# Shaping a minibinder to a Burkholderia helix-turn-helix protein

A phenylalanine stands on one helix of the target, a helix-turn-helix domain-containing protein from Burkholderia, just before the chain turns into a loop. An 80-residue minibinder meets this region with two helices and the loop between them. Every structure and binding outcome here is computed, not measured.

Target sequence: MSAPLRGPDPKAKLVSLRDVLAYNVRAHRVDRLLSQEALGFAAGLDRTFISQVESARVNVSIDNIERLAIALDLDPARLFLRP

Starting binder: HKLSESERRRLALERELRFKRKLLRTAEKRAAEGQEYQKRGKSPSHGGQDASAESLRARERFIRKQRREIRRLERELRSQ

This is the structural model for those sequences.
Amino acid sequence: MSAPLRGPDPKAKLVSLRDVLAYNVRAHRVDRLLSQEALGFAAGLDRTFISQVESARVNVSIDNIERLAIALDLDPARLFLRP
Amino acid sequence: HKLSESERRRLALERELRFKRKLLRTAEKRAAEGQEYQKRGKSPSHGGQDASAESLRARERFIRKQRREIRRLERELRSQ
């Protein structure tokens, strides 16, 4: 149950890779019932950085993509699948 | 033959436990990495966790909460 957590906008227009990454990070985080703060603790990243990733406002290094995938227990390729 | 309600519950608890154990191990690993960077005087990479006292306390609370939840799930599975 993710009532306190809001999933990604299903109508979002995913133009850039940042948009795709933002969508997938948010979707997988919410599926696992993690707050942005909790994901930050698991990935070793600031909650603010997580927020910026999910808003498609930041360049995310390959190393940080890997941290996110590990924290979410995902193959990193899954973060770039279009819905 | 369909899975019974109790079998579905047991499988769900096992999945949650596996994920929370990985989550805890990863969070502990990342916390140790952050401490190591600070001891060596290195700047954290872009997006690194804030080392303020408030942030460190929040991280510790998260880790303790995950340990408690793991213990709860382990007890629930034993009662199956």

Each candidate is compared with the parent sequence, the best design up to that point. Replacements are always in the binder.

## L23P+E33D+Q49E+R59K

In the binder's first helix, L23 rests on target L34 and A42, and E33 grazes target R67. Loop residue Q49 hydrogen-bonds to the target's G40 backbone and lies against F41, G44 and L45, while R59 in the second helix also meets F41. Is L23P+E33D+Q49E+R59K predicted to retain less affinity than the parent sequence?

Yes, it retains less, and no reliable bound arrangement emerges. Proline within a helix is a natural suspect, but simultaneous replacements cannot be blamed individually.

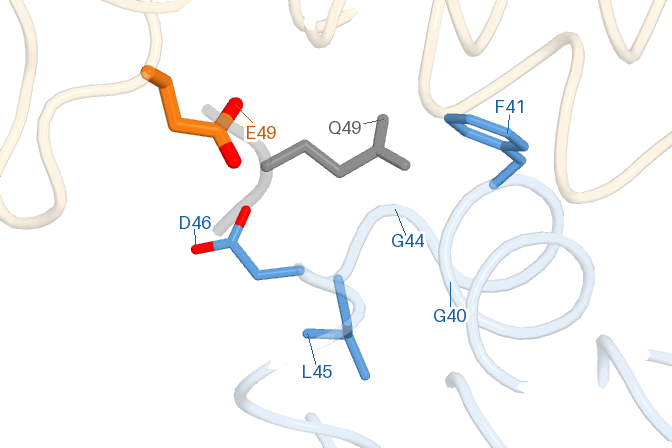
Q49E, overlaid on the earlier design's pose near target G40, F41, G44, L45 and D46, with the old side chain gray, the new one orange and target residues blue. Here and below, any dashes link polar atoms that lie close in one sampled model; a bond that most other predictions lack is treated as absent in the text.

## A27Y

Binder A27, in the first helix, only brushes target F41 and A42. Does A27Y favor or disfavor predicted binding?

It disfavors binding, and the candidate's placement on the target becomes uncertain. A tyrosine ring may need more room than this spot offers.

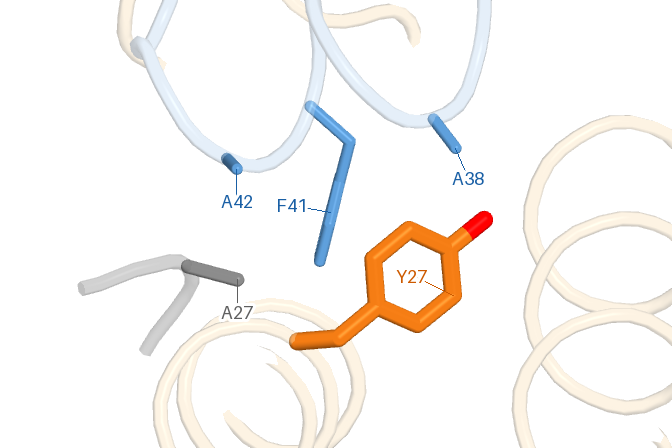
A27Y beside target A38, F41 and A42.

## E16R

Binder E16, earlier in the same helix, makes no lasting contact with the target. Would E16R be preferred over the parent sequence for engaging it?

Yes, it is predicted to bind far better and becomes the parent sequence. R16 hydrogen-bonds to the target's R32 backbone and lies against L33, while binder Q49 gains a bond to the target's L45 backbone. Arginine is long and can donate hydrogen bonds to a carbonyl, which glutamate normally cannot, so it probably anchors this end of the helix.

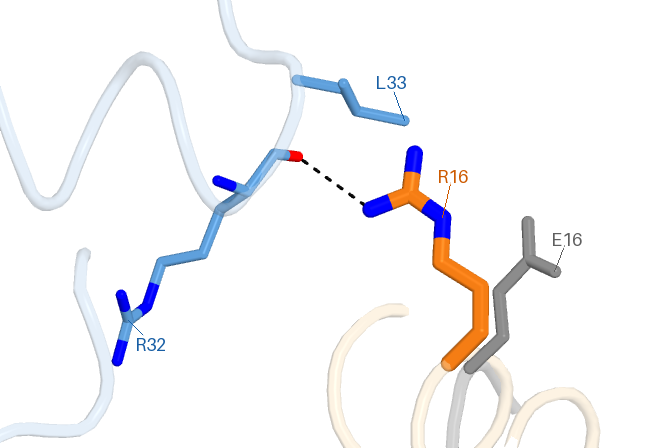
E16R beside target R32 and L33.

## G48Q

Binder G48 sits in the loop, skimming target G44, L45 and D46. Does G48Q clear the bar of matching the parent sequence in predicted binding?

Yes, it surpasses it and is carried forward. Q48 lies against target L45 and R67 and hydrogen-bonds to N64 and R67, while its neighbor Q49 shifts from target F41 to D46. Glutamine's amide can both donate and accept hydrogen bonds, which seems to suit a polar patch beyond glycine's reach.

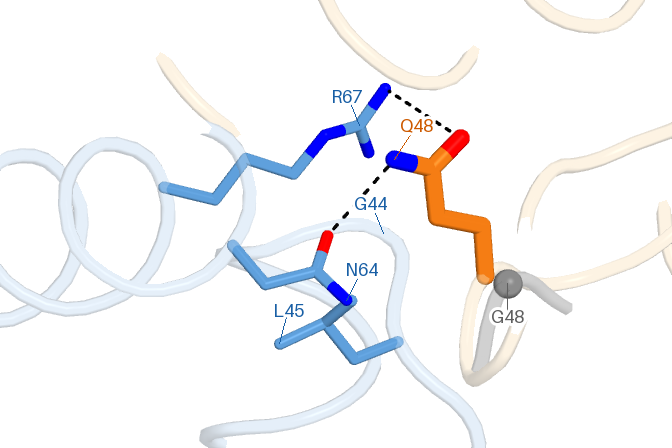
G48Q among target G44, L45, N64 and R67.

## R59P

Binder R59 leans on target F41 from the second helix. How does R59P alter the modelled interaction?

It is greatly diminished, with no dependable picture of the complex. Proline lacks the backbone NH that a helix uses for hydrogen bonding, so it likely distorts the segment facing F41.

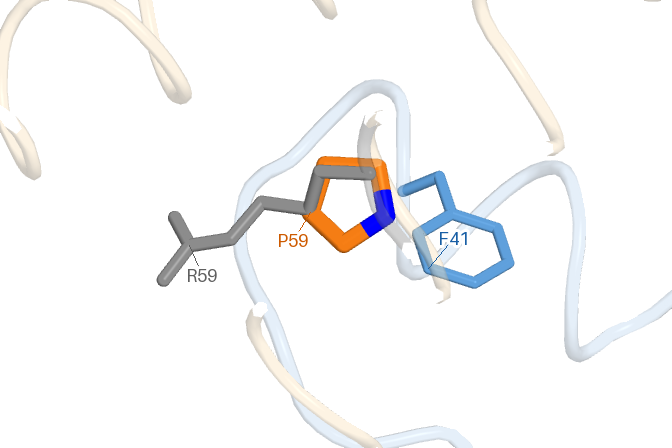
R59P, overlaid on the earlier design's pose beside target F41.

## R59K

The parent sequence still has R59 against target F41. Does R59K represent an improvement in predicted binding?

No, binding is about the same, and arginine stays. K59 rests on F41 too. Both residues offer a long hydrocarbon stem and sit comfortably in helices, so arginine's particular tip appears dispensable.

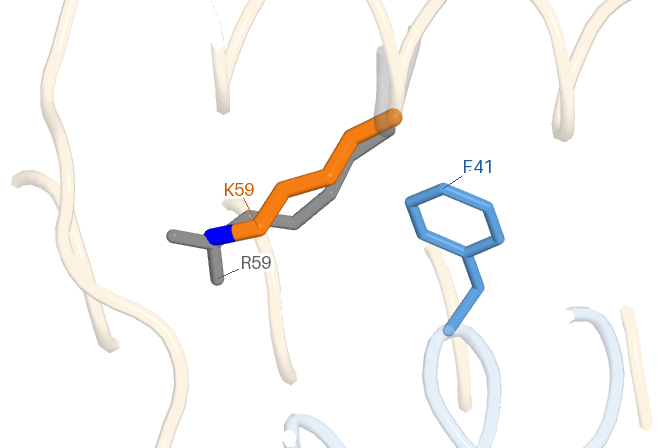
R59K beside target F41.

## L23P

Binder L23 bridges target L34 and A42 from the first helix. Is L23P alone expected to retain less affinity than the parent sequence?

Yes, far less. P23 keeps L34 but loses A42, and binder F19 comes away from target L34, L72 and D73. A new salt bridge and backbone hydrogen bond from binder R15 to target D31 do not compensate. Proline probably bends or shifts the helix, and may also have hurt the first candidate.

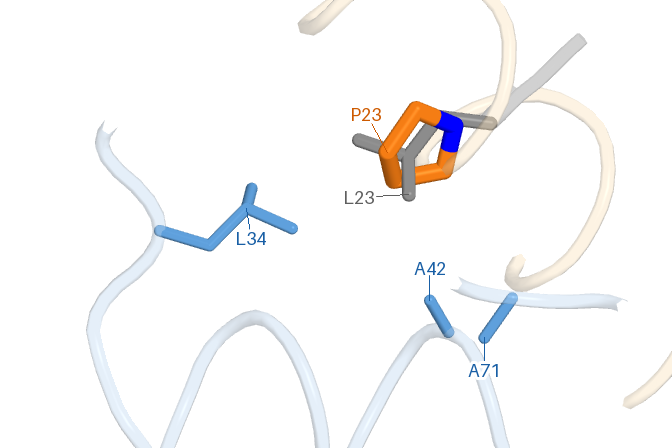
L23P near target L34, A42 and A71.

## F19G

One helical turn away, binder F19 nestles among target R32, L34, L72 and D73. Does F19G favor or disfavor binding in the prediction?

It strongly disfavors it. G19 has no persistent contact with the target. Removing the ring presumably leaves a hydrophobic patch uncovered, and glycine may loosen the helix as well.

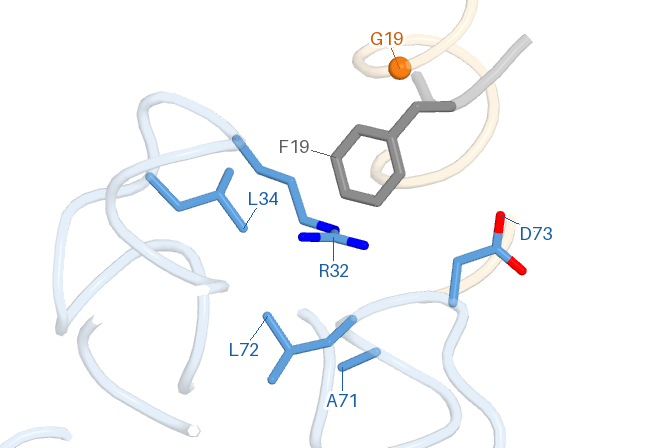
F19G among target R32, L34, A71, L72 and D73.

## F19M

F19 remains in place, its ring against target R32, L34, L72 and D73. Would F19M be preferred for engaging the target?

No, the parent sequence is predicted to bind far better. M19 reaches only R32, although binder T26 now settles against target A42. Methionine is hydrophobic and at home in a helix, so this result and the glycine one together suggest that the site needs the ring's broad, rigid shape.

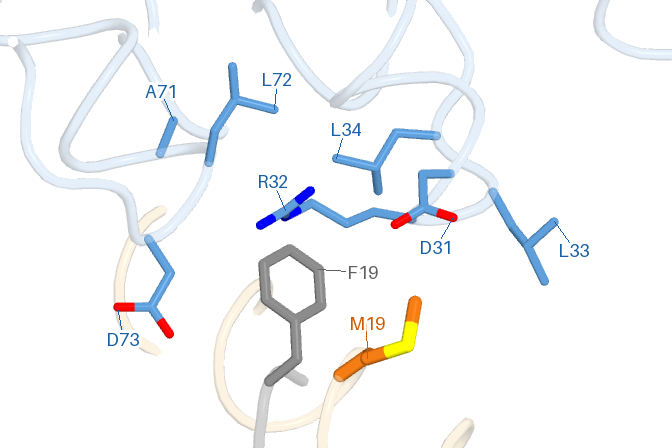
F19M near target R32, L34, L72 and D73.

## Q49V

Binder Q49 runs along target G44, L45 and D46, bonding backbone to backbone with G44 and also to the L45 backbone. Is Q49V predicted to be at least as good a binder as the parent sequence?

No, it falls short. V49 keeps the G44 bond and the same packing partners but loses the L45 bond. That loss may contribute, though valine's short, branched shape could equally be a poor fit along this loop.

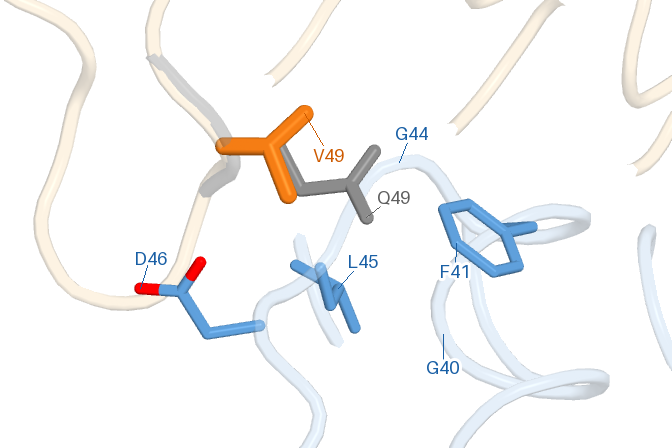
Q49V beside target G44, L45 and D46.

## A58V

Binder A58, in the second helix, sits against target F41. What does A58V do to the computed interaction?

It diminishes it. V58 still touches F41, so the contacts do not explain the drop. Crowding or valine's weaker taste for helices may be responsible.

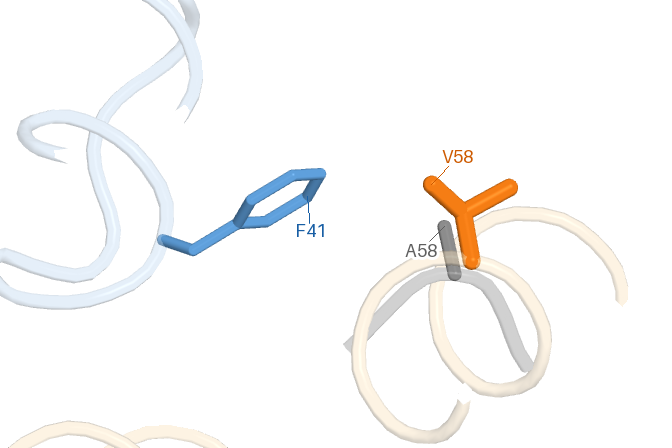
A58V beside target F41.

## T26S+Q49M+A58G+R59F

Binder T26, in the first helix, lightly touches target A42, I70 and A71. Q49 follows the target's G44 to D46 loop, and A58 and R59 both meet target F41. Does T26S+Q49M+A58G+R59F improve predicted binding?

Yes, and it becomes the parent sequence. S26 hydrogen-bonds to the target's A42 backbone. M49 keeps the loop packing and G44 backbone bond and also reaches F41, which F59 rests on and G58 only grazes.

A methionine and an aromatic ring plausibly suit F41, but no single replacement can take the credit. M49 lacks glutamine's bond to L45, so that bond is not essential in this combination.

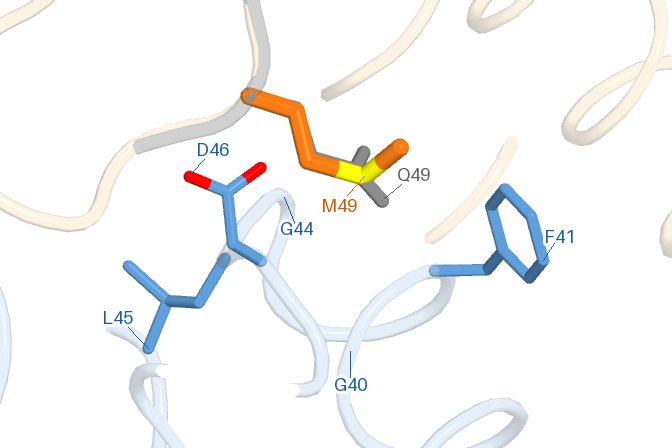
Q49M beside target G40, F41, G44, L45 and D46.

## H46M

Binder H46, in the loop, touches target F49 and hydrogen-bonds through its backbone to target N64. Is H46M predicted to retain less affinity than the parent sequence?

No, it retains about the same, and histidine is kept. M46 preserves the N64 bond but leaves F49, which suggests that histidine's contact with that ring adds little.

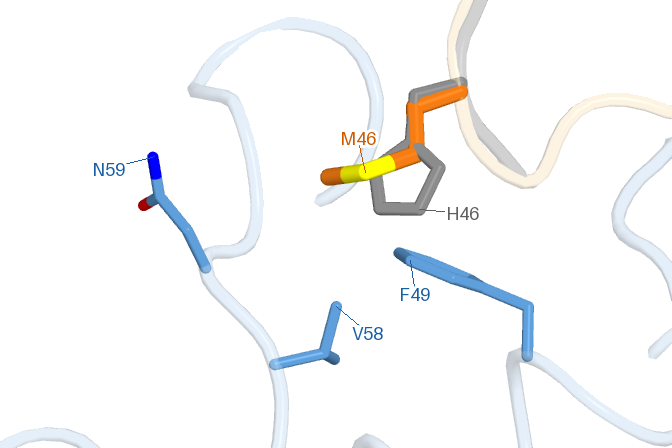
H46M near target F49, V58 and N59.

## G47M

Binder G47 forms a backbone-to-backbone hydrogen bond with target D46. Does G47M favor or disfavor modelled binding?

It disfavors it. M47 keeps that bond and takes over target F49 from binder H46. Binder R30 also gains a bond to the target's A43 backbone, and binder M49 reaches target G40. These contacts do not account for the decline; perhaps the loop needs a backbone shape that glycine adopts most easily.

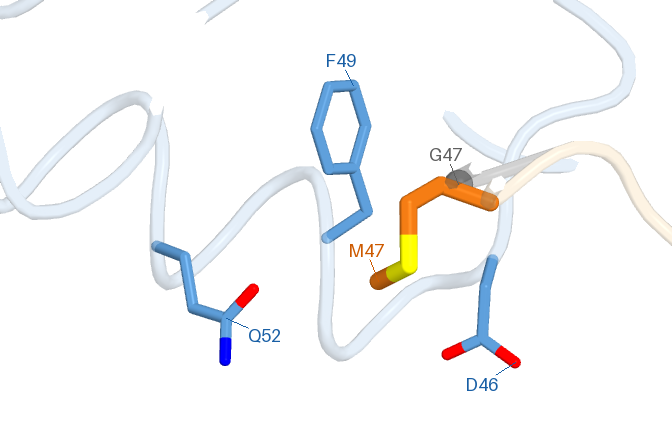
G47M near target D46, F49 and Q52.

## L23V+H46W+G47Q+G58L

Binder L23 spans target L34 and A42, and G58 just reaches target F41. In the binder's loop, H46 meets target F49 and N64, and G47 bonds to target D46. Would L23V+H46W+G47Q+G58L be preferred for engaging the target?

No, the parent sequence is expected to bind far better. V23 scarcely reaches its partners, and W46 moves to target V58. Q47 keeps the D46 bond and adds F49 and N64, while L58 presses on F41. Among other shifts, binder Q48 loses its packing on target L45 and its bond to R67, and binder M49 leaves D46. A shortened hydrophobic anchor and a rearranged loop could both contribute, but their effects cannot be separated.

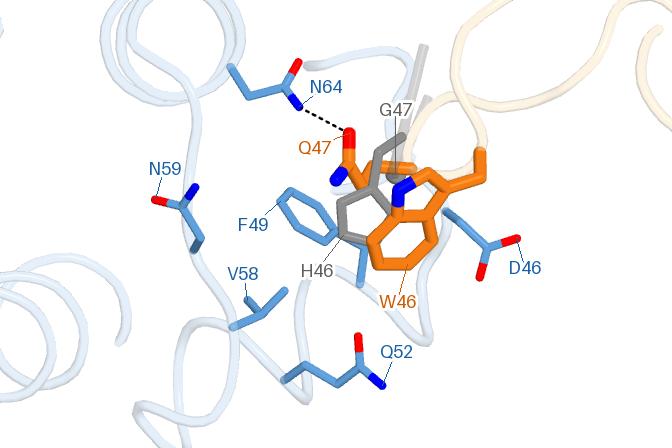
G47Q+H46W near target D46, F49, V58 and N64.

## F62R

Binder F62, in the second helix, covers target A38 and F41. Does F62R at least match the parent sequence in predicted binding?

No, it falls far short. R62 keeps F41 and forms a salt bridge with target E37, but gives up A38. Farther away, binder R16 loses target R32 and L33, and binder F19 loses R32. New contacts appear, including a salt bridge from binder K42 to target D63, suggesting that the whole binder shifts. An exposed charge pair seems a poor trade for the ring's nonpolar fit.

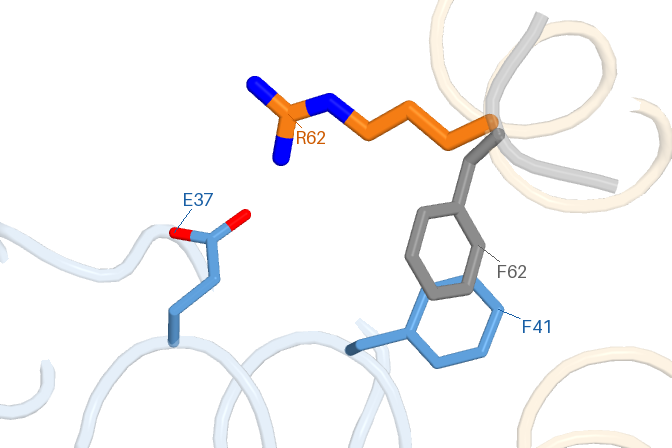
F62R beside target E37 and F41, with the old binder overlaid on the new pose.

## What the target wants

The best design carries E16R+T26S+G48Q+Q49M+A58G+R59F. It is predicted to bind far better than the starting binder, with a confidently modelled interface.

Final binder: HKLSESERRRLALERRLRFKRKLLRSAEKRAAEGQEYQKRGKSPSHGQMDASAESLRGFERFIRKQRREIRRLERELRSQ

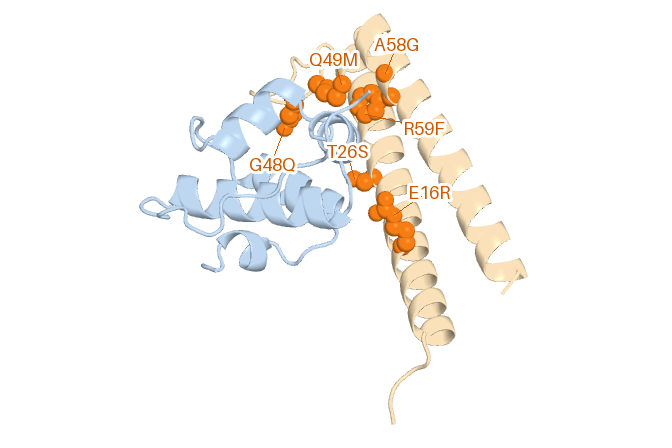
The final complex, with the target pale blue, the binder pale orange and side chains that differ from the start as orange spheres.

Along the binder's first helix, the predictions favor arginine at 16 to reach the target's R32 backbone, phenylalanine at 19 against L34 and L72, and leucine at 23 across L34 and A42. Binder K22 and E33 form salt bridges with target D73 and R67, though neither is tested alone.

In the binder's loop, they favor glycine at 47 and glutamine at 48, whose amide suits target N64 and R67. Position 46 tolerates methionine. Around target F41, they favor the binder's F62 ring and a small residue at 58. Binder S26, M49, G58 and F59 are supported only as a group.

The predictions argue against proline at binder positions 23 and 59, tyrosine at 27, valine at 49 or 58, and giving up the rings at 19 and 62, even in exchange for a salt bridge.